# Recognition of an Alloprevotella DUF4878 protein by a minibinder

A histidine sat at the heart of this site, on a helix it shared with methionine, leucine and cysteine side chains, with a stretch of β-strand nearby. The target was a DUF4878 domain-containing protein from an unclassified Alloprevotella, possibly one domain of it, and the binder had 92 residues. All structures and binding changes were computed, not measured.

Target: MFSRFVFLLCTCMMIACGGRQPSASAPEGPKAEEVERIYNLFLQGQYEAYVAEMASCDSMPDFYRLQMVDLCKQHAYQQKERNGGAVQATVVRIDLAGNGLQANVFLRVLYEDHSHEEILISMVKQNDRWRLQ

Starting binder: DGRRFRRFRRALAREGAERALDFAGENRFDLEPSLEEMDRRYGDDPEQAELALEALVEFLVNHAYPGPRDRDAKARLKEVFGEALERFRREE

Structure prediction before any mutation:
């Protein structure tokens, strides 16, 4: 008699436990398409827009942003001098931090001279958006 | 004249930044043109010079660093550049 009541209670608890655990137990990193869209700003020479994605520039004076833009330009210039310039980048790995709010993104960069290399960029999640760090 | 940025360059060499970059792969970003330009623009303004160096360190660690090997190489570069910046601050 009591065994059937205990069995029914366990079934009810199983149904309640089968409720929605949404994907919160497996936090997601940035989507590869979004990372590539952001990095394409750099590849296309849109350095001001690329730097606007950098969380580290928030609340900084304008000359800090201008300095960051100049660093992007120098980097692109050096890539052009070495390998003819970067033409494409593809996400090959994303390492999400345990807190789900930071990621290291590995990009394969293809150069005009047909060489390639893997680079690492750091990203942060702010206001439900992934941005450059 | 550039005395601040020469001190930062010496701090980088002392902390082994060039060896850390060689360990992580070939040097993909030449620091010298950036340091020379920052010296011309900000060499006489200590607050702007410090912020320009902070931007350089942030760029190198998070945006330009080639990291073909692992997270440990990136963490080592963060430490080396951060220590060089701290030494520069103490000497101001």
């Amino acid at each position: 008699m009591f065994s059937r009541f205990v069995f029914l209670l366990c079934t009810c608890m199983m149904i309640a436990c089968g409720g929605r655990q949404p994907s919160a137990s497996a936090p997601e990193g940035p989507k590869a398409e979004e990372v590539e869209r952001i990095y394409n700003l750099f590849l296309q020479g849109q350095y001001e827009a690329y730097v606007a994605e950098m969380a580290s520039c928030d609340s900084m004076p304008d000359f800090y942003r201008l300095q960051m833009v100049d660093l992007c330009k120098q980097h692109a210039y050096q890539q052009k001098e070495r390998n003819g310039g970067a033409v494409q980048a593809t996400v090959v790995r994303i390492d999400l931090a345990g807190n789900g709010l930071q990621a290291n993104v590995f990009l394969r960069v293809l150069y005009e001279d047909h060489s390639h290399e893997e680079i690492l960029i750091s990203m942060v999640k702010q206001n439900d958006r992934w941005r450059l760090q | 004249d550039g005395r601040r940025f020469r001190r930062f360059r010496r701090a980088l060499a002392r902390e082994g930044a060039e060896r850390a970059l060689d360990f992580a792969g070939e040097n993909r970003f030449d620091l010298e043109p950036s340091l020379e330009e920052m010296d011309r623009r900000y060499g006489d303004d200590p607050e702007q010079a410090e912020l320009a160096l902070e931007a350089l360190v942030e760029f190198l660690v998070n945006h330009a660093y080639p990291g073909p090997r692992d997270r440990d190489a990136k963490a080592r570069l963060k430490e080396v550049f951060g220590e060089a910046l701290e030494r520069f601050r103490r000497e101001e």

Each variant was made from, and compared with, the best design so far, called the reference. Mutations always refer to the binder.

## Variant 1

S34->L replaced a serine hydrogen-bonded to target Q74, and P68->K a proline grazing target E118. When the pair was modeled, the complex was destabilized. The binder shifted, leaving L34 against target Y64 and Q67 and K68 without a steady partner. The lost hydrogen bond may have helped set its position.

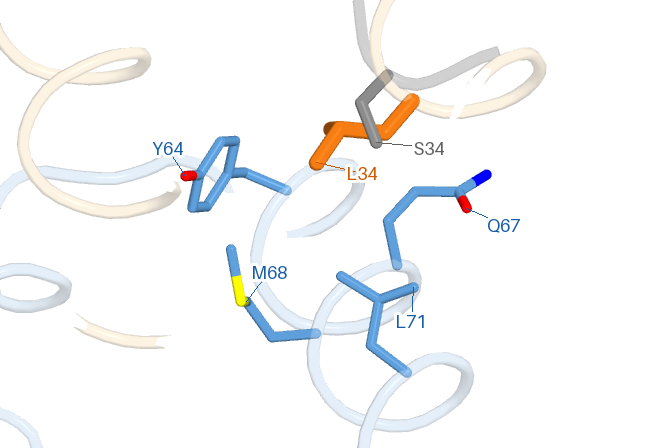
S34->L near target Y64, Q67 and L71, with the old binder overlaid on the new pose (old side chain gray, new orange, target blue). Here and below, any dashes link polar atoms that lie close in one sampled model; the text goes by what most predictions agree on, which may be fewer bonds.

## Variant 2

R28->Y removed a salt bridge to target E117, while L51->F and L56->Y enlarged leucines resting on target F63 and L71, respectively. The predicted effect on binding was neutral. In a shifted pose, F51 spread over target M60, P61, F63 and Y64, and Y56 kept L71, but Y28 had no lasting contact. Gains and losses plausibly canceled, and the reference stayed.

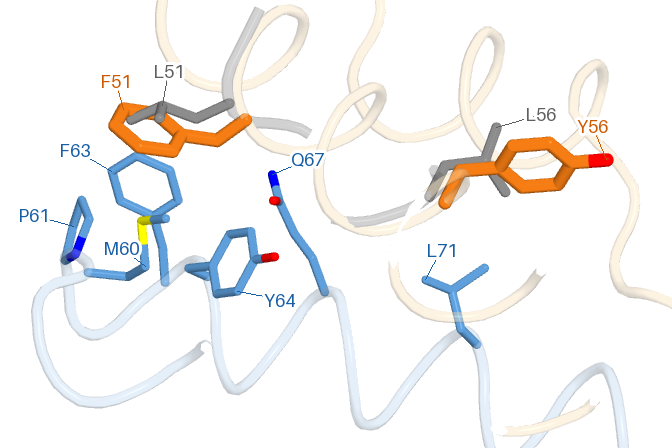
L51->F and L56->Y with target M60, P61, F63, Y64 and L71.

## Variant 3

E58->D shortened a side chain touching target S56 and M68. F59->V removed a ring nestled among target M68, L71, C72 and H75. Predicted binding came out far weaker than for the reference, with no reliable pose. Valine was probably too small for this largely nonpolar patch.

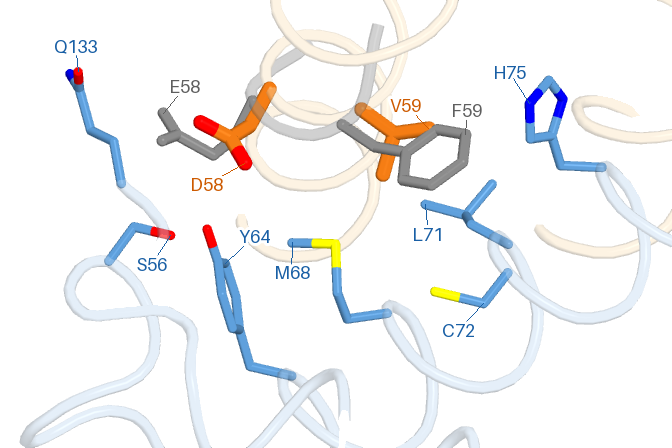
F59->V and E58->D, overlaid on the earlier pose, with target S56, M68, L71, C72 and H75.

## Variant 4

E58->D again shortened the glutamate beside target S56 and M68, now paired with H63->Q at a histidine lying against target M54. Per the model, the pair probably enhanced recognition, and it became the reference. D58 hydrogen-bonded to target Y64, and Q63 to target Y50 while retaining M54. These bonds to tyrosines apparently outweighed the loss of binder R28's salt bridge, though neither mutation could be credited alone.

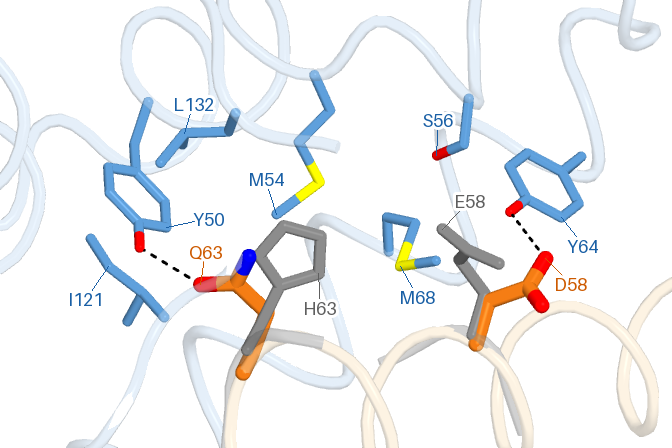
H63->Q and E58->D with target Y50, M54 and Y64.

## Variant 5

R28->Y changed a residue whose backbone bonded to target R82, Y42->H one engaging target F63 and Q67, and K78->R one with no steady partner. In the model, the complex was destabilized. Y28 added contacts with target H75, E117 and I119, but H42 packed less broadly, and binder R71 approached target R93. Like-charge repulsion may have contributed.

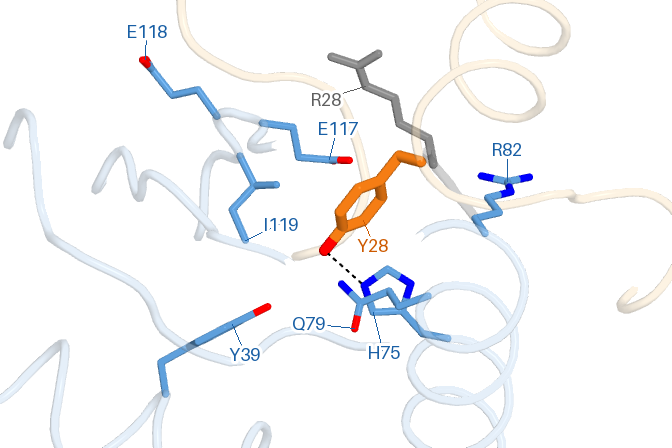
R28->Y with target H75, R82, E117 and I119.

## Variant 6

G25->L and R41->I altered residues with little or no target contact, while F59->Q replaced the ring on target M68, L71, C72 and H75. The computed verdict was strongly unfavorable, and no dependable pose emerged. A polar amide likely suited that greasy surface poorly.

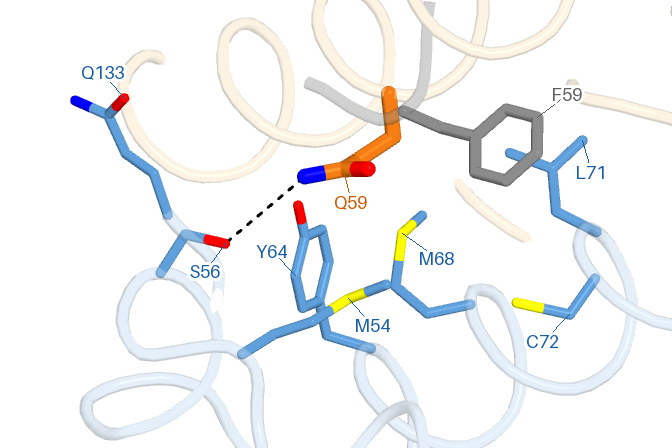
F59->Q with target M68, L71 and C72.

## Variant 7

E37->V changed a residue lacking steady contact, and K74->Y a lysine that lay on target L120 and hydrogen-bonded to S122. Predicted binding came out weaker than for the reference. V37 found no partner, and Y74 kept only L120, suggesting an uncompensated loss of the hydrogen bond.

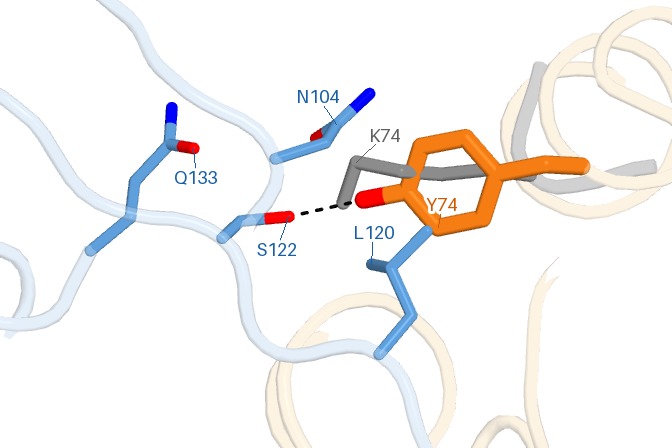
K74->Y with target N104, L120 and S122.

## Variant 8

Y65->L replaced a tyrosine resting on target L120, and K78->F an unengaged lysine. Per the model, recognition was probably impaired. L65 only brushed target I119 and L120, while F78 reached target F5. Thinner packing against the strand was one possible cause, and binder R71 nearing target R93 another.

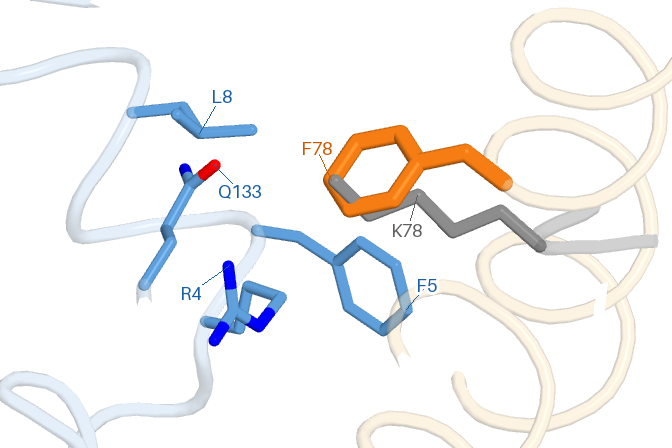
K78->F with target R4, F5 and L8.

## Variant 9

L51->K, F59->L and Y65->L replaced side chains packed, respectively, on target P61 and F63, the M68–H75 patch, and L120. When they were modeled, the complex was severely destabilized and had no trustworthy pose. Removing two rings while bringing a charge to a nonpolar contact probably cost too much packing.

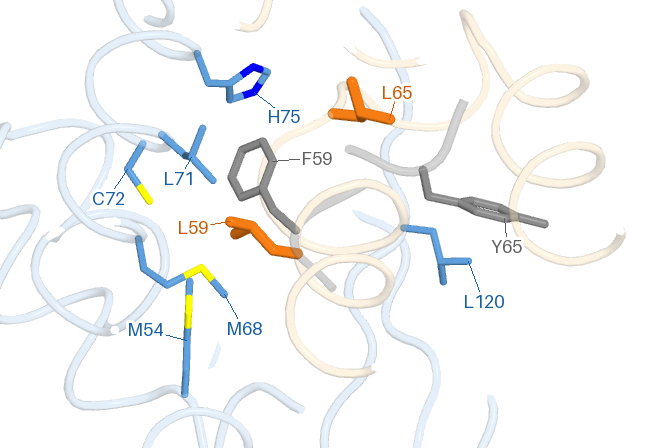
F59->L and Y65->L with target M68, L71, H75 and L120.

## Variant 10

R28->Y again altered the residue backbone-bonded to target R82. E54->N changed one skimming target M60 and Y64, and A55->I enlarged one lying on Y64. The predicted effect was strongly unfavorable. Y28 kept its bond, N54 lost touch, and I55 reached target Y64, Q67 and M68, yet binder A52 left Q67. The branched isoleucine may have wedged the helices apart.

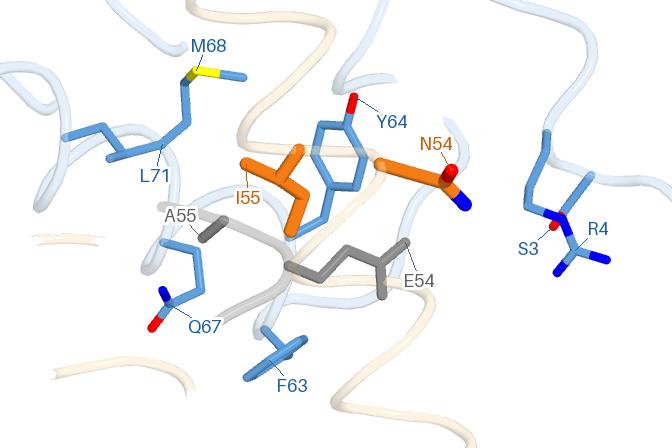
A55->I and E54->N with target Y64, Q67 and M68.

## Variant 11

N27->Y replaced an asparagine against target E117, and P68->E a proline brushing target F106 and L120. Modeled binding came out weaker than for the reference, although binder R28 regained its salt bridge. Y27 had no steady partner, and E68 grazed target E118, perhaps an unwelcome meeting of acids.

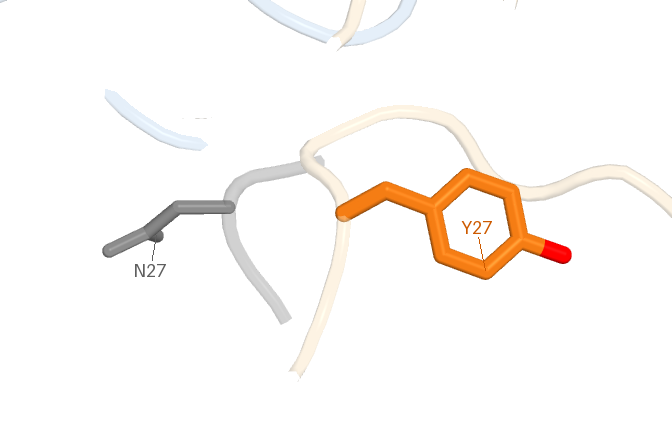
N27->Y, with the old binder overlaid on the new pose and no target residue close enough to draw.

## Variant 12

E26->G changed a residue grazing target R82, D30->L one backbone-bonded to target Q78, and A55->R the alanine on target Y64. Per the model, recognition was probably greatly impaired, with no reliable pose. Arginine may not have fitted at 55, though the loop mutations could also have mattered.

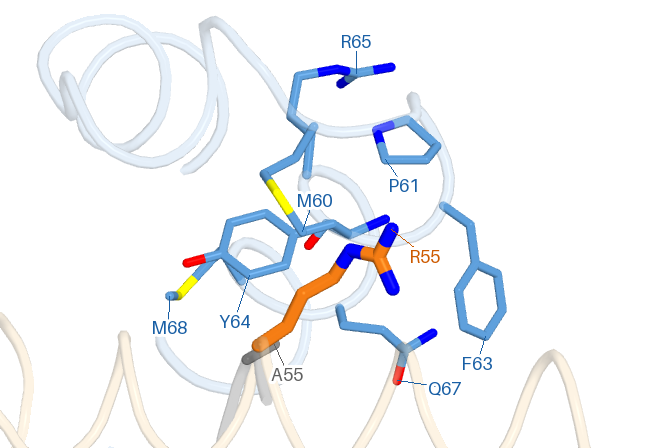
A55->R, overlaid on the earlier pose, with target Y64, Q67 and M68.

## Variant 13

S34->N altered the hydrogen-bond partner of target Q74, R41->E reversed a charge near target D70, and A55->F put a ring where alanine met target Y64. The modeled complex was severely destabilized, and no convincing pose formed. Crowding at 55 again fitted the result, as did repulsion from D70.

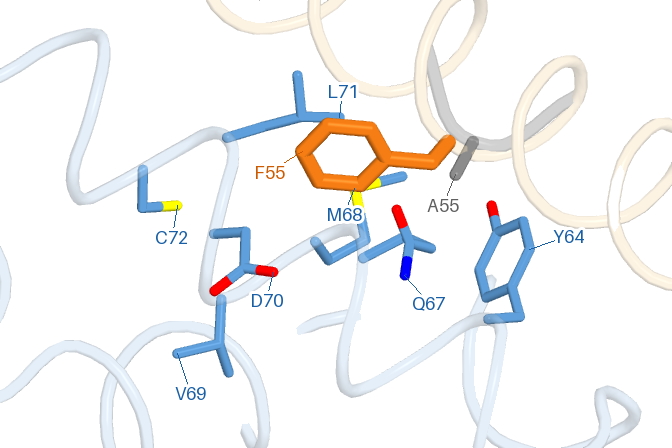
A55->F, overlaid on the earlier pose, with target Y64, Q67, M68 and L71.

## Variant 14

E37->V and G67->A changed residues without steady contacts, and K74->Y again replaced the lysine on target L120 and S122. The predicted effect was favorable, and all three entered the reference. A67 packed against target F106, E118, I119 and L120 and formed a backbone hydrogen bond with E118. V37 remained unengaged, Y74 added target N104, and binder N62 paired with the backbone of target S122.

Only G67->A distinguished this design from variant 7, so it accounted for the reversal. Alanine, less flexible than glycine, plausibly settled the loop along the target strand.

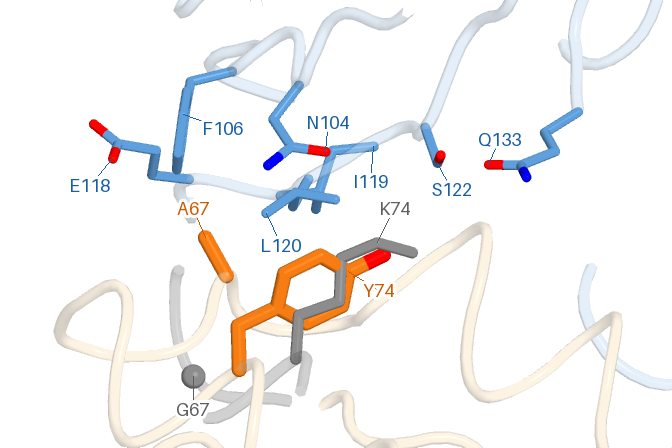
G67->A and K74->Y with target N104, F106, E118, I119 and L120.

## Variant 15

L51->V shortened the leucine on target P61 and F63, and F59->T replaced the ring on the target's M68–H75 patch. Predicted binding came out weaker than for the reference. V51 kept its partners and added target Y64, whereas T59 merely skimmed M68 and L71, making the vacated patch the likelier cause.

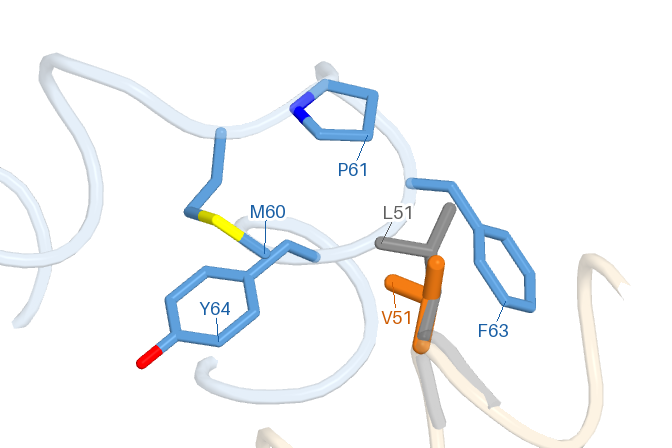
L51->V with target P61, F63 and Y64.

## Variant 16

P33->E changed a proline grazing target Q74 and Q78, and F59->Y added a hydroxyl to the ring on the M68–H75 patch. Y65->Q replaced a tyrosine now hydrogen-bonded to target Y39 and lying on H75 and I119. Per the model, recognition was probably impaired. Y59 added target M54 and a hydrogen bond to H75, while Q65 made only a backbone bond to target L120. Binder R28, F29 and Q63 lost contacts with target R82, Q78 and Y50, respectively, suggesting a disturbed fit.

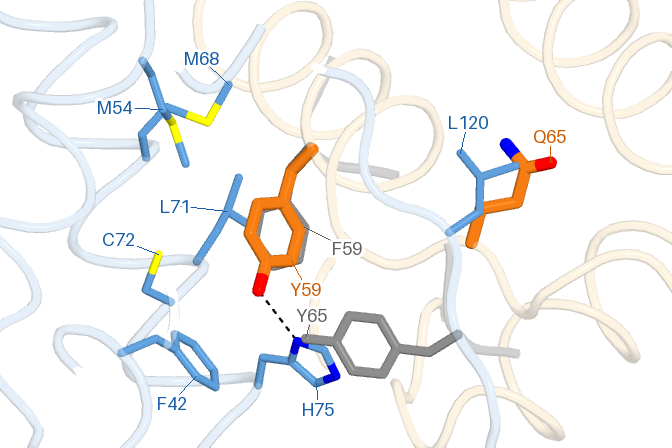
F59->Y and Y65->Q with target M54, L71, H75 and L120.

## Variant 17

Q48->Y changed a residue on target F63, while D58->K and Y65->F removed groups hydrogen-bonded to target Y64 and Y39, respectively. When these were modeled, the complex was destabilized. Y48 and F65 preserved the old packing and K58 touched target S56, but both hydrogen bonds vanished, which probably explained the cost.

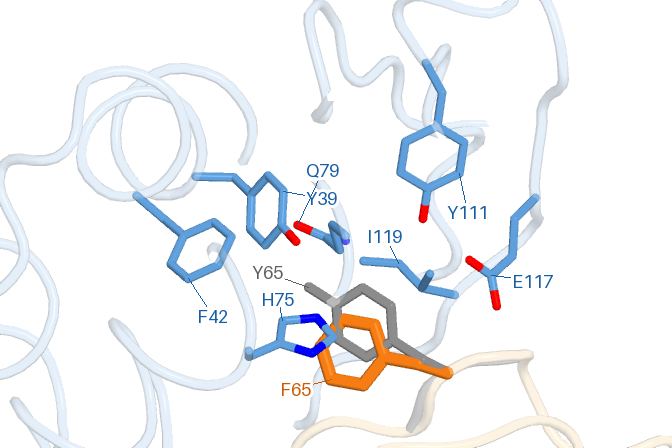
Y65->F with target Y39, H75 and I119.

## Variant 18

S34->A and Y65->Q replaced the hydrogen-bond partners of target Q74 and Y39, respectively, and R41->K changed an unengaged arginine. The computed verdict was unfavorable. A34 only brushed Q74, and K41 stayed free. Q65 packed on target H75 and I119 and bonded to H75, apparently without making up for the lost bonds.

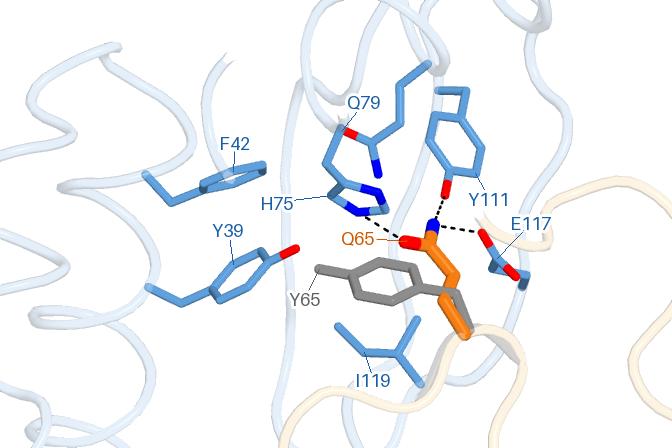
Y65->Q with target Y39, H75 and I119.

## Variant 19

P33->E and F59->Y again altered the proline near target Q74 and Q78 and the ring on the M68–H75 patch, this time with binder Y65 retained. Predicted binding came out far weaker than for the reference. As in variant 16, Y59 bonded to target H75, E33 grazed Q78, and neighboring contacts with R82, Q78 and Y50 disappeared. The hydroxyl or the lost proline may have unsettled the interface. The contacts did not explain why Y65->Q had softened the penalty.

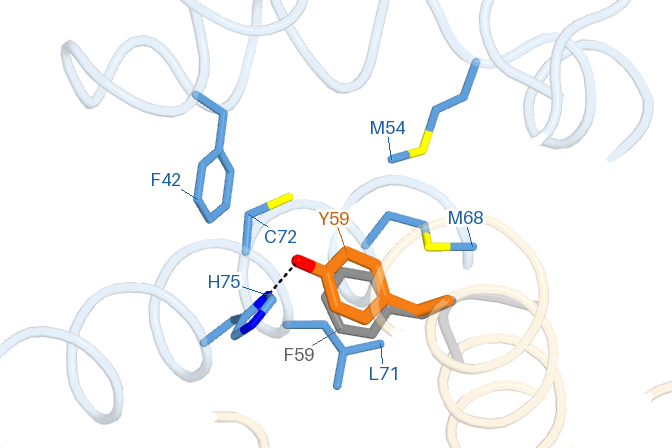
F59->Y with target M54, M68, L71, C72 and H75.

## What the target wanted

Variant 14 was the best design, carrying E37->V, E58->D, H63->Q, G67->A and K74->Y. Its interface was modeled with confidence, and its predicted binding was far better than at the start.

Final binder: DGRRFRRFRRALAREGAERALDFAGENRFDLEPSLEVMDRRYGDDPEQAELALEALVDFLVNQAYPAPRDRDAYARLKEVFGEALERFRREE

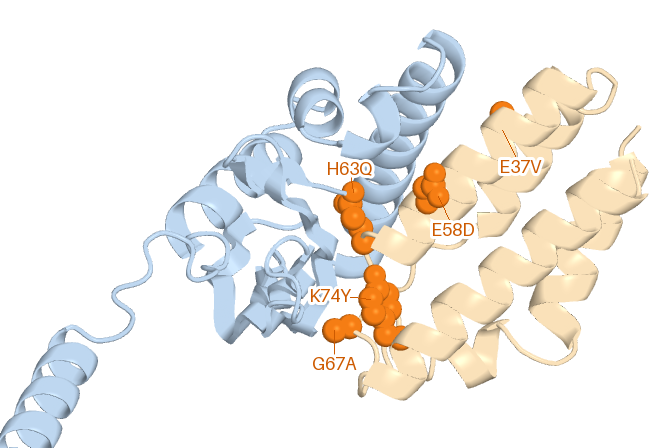
The final complex, with the target pale blue, the binder pale orange and the mutated side chains as orange spheres.

The predictions favored phenylalanine at binder position 59, covering target M68, L71, C72 and H75, with F29 packing nearby and nonpolar L51 on target P61 and F63. They favored small side chains at close approaches: binder A55 against target Y64, and A67 where the binder's backbone paired with the target strand. Around these, they favored hydrogen bonds from binder S34, Y42, D58, Q63 and Y65 to target Q74, Q67, Y64, Y50 and Y39, respectively.

Most of these preferences were inferred from combined mutations, and only G67->A was isolated as a gain. The predictions argued against replacing F59, enlarging A55, bringing like charges together, or trading an existing hydrogen bond for bulk alone.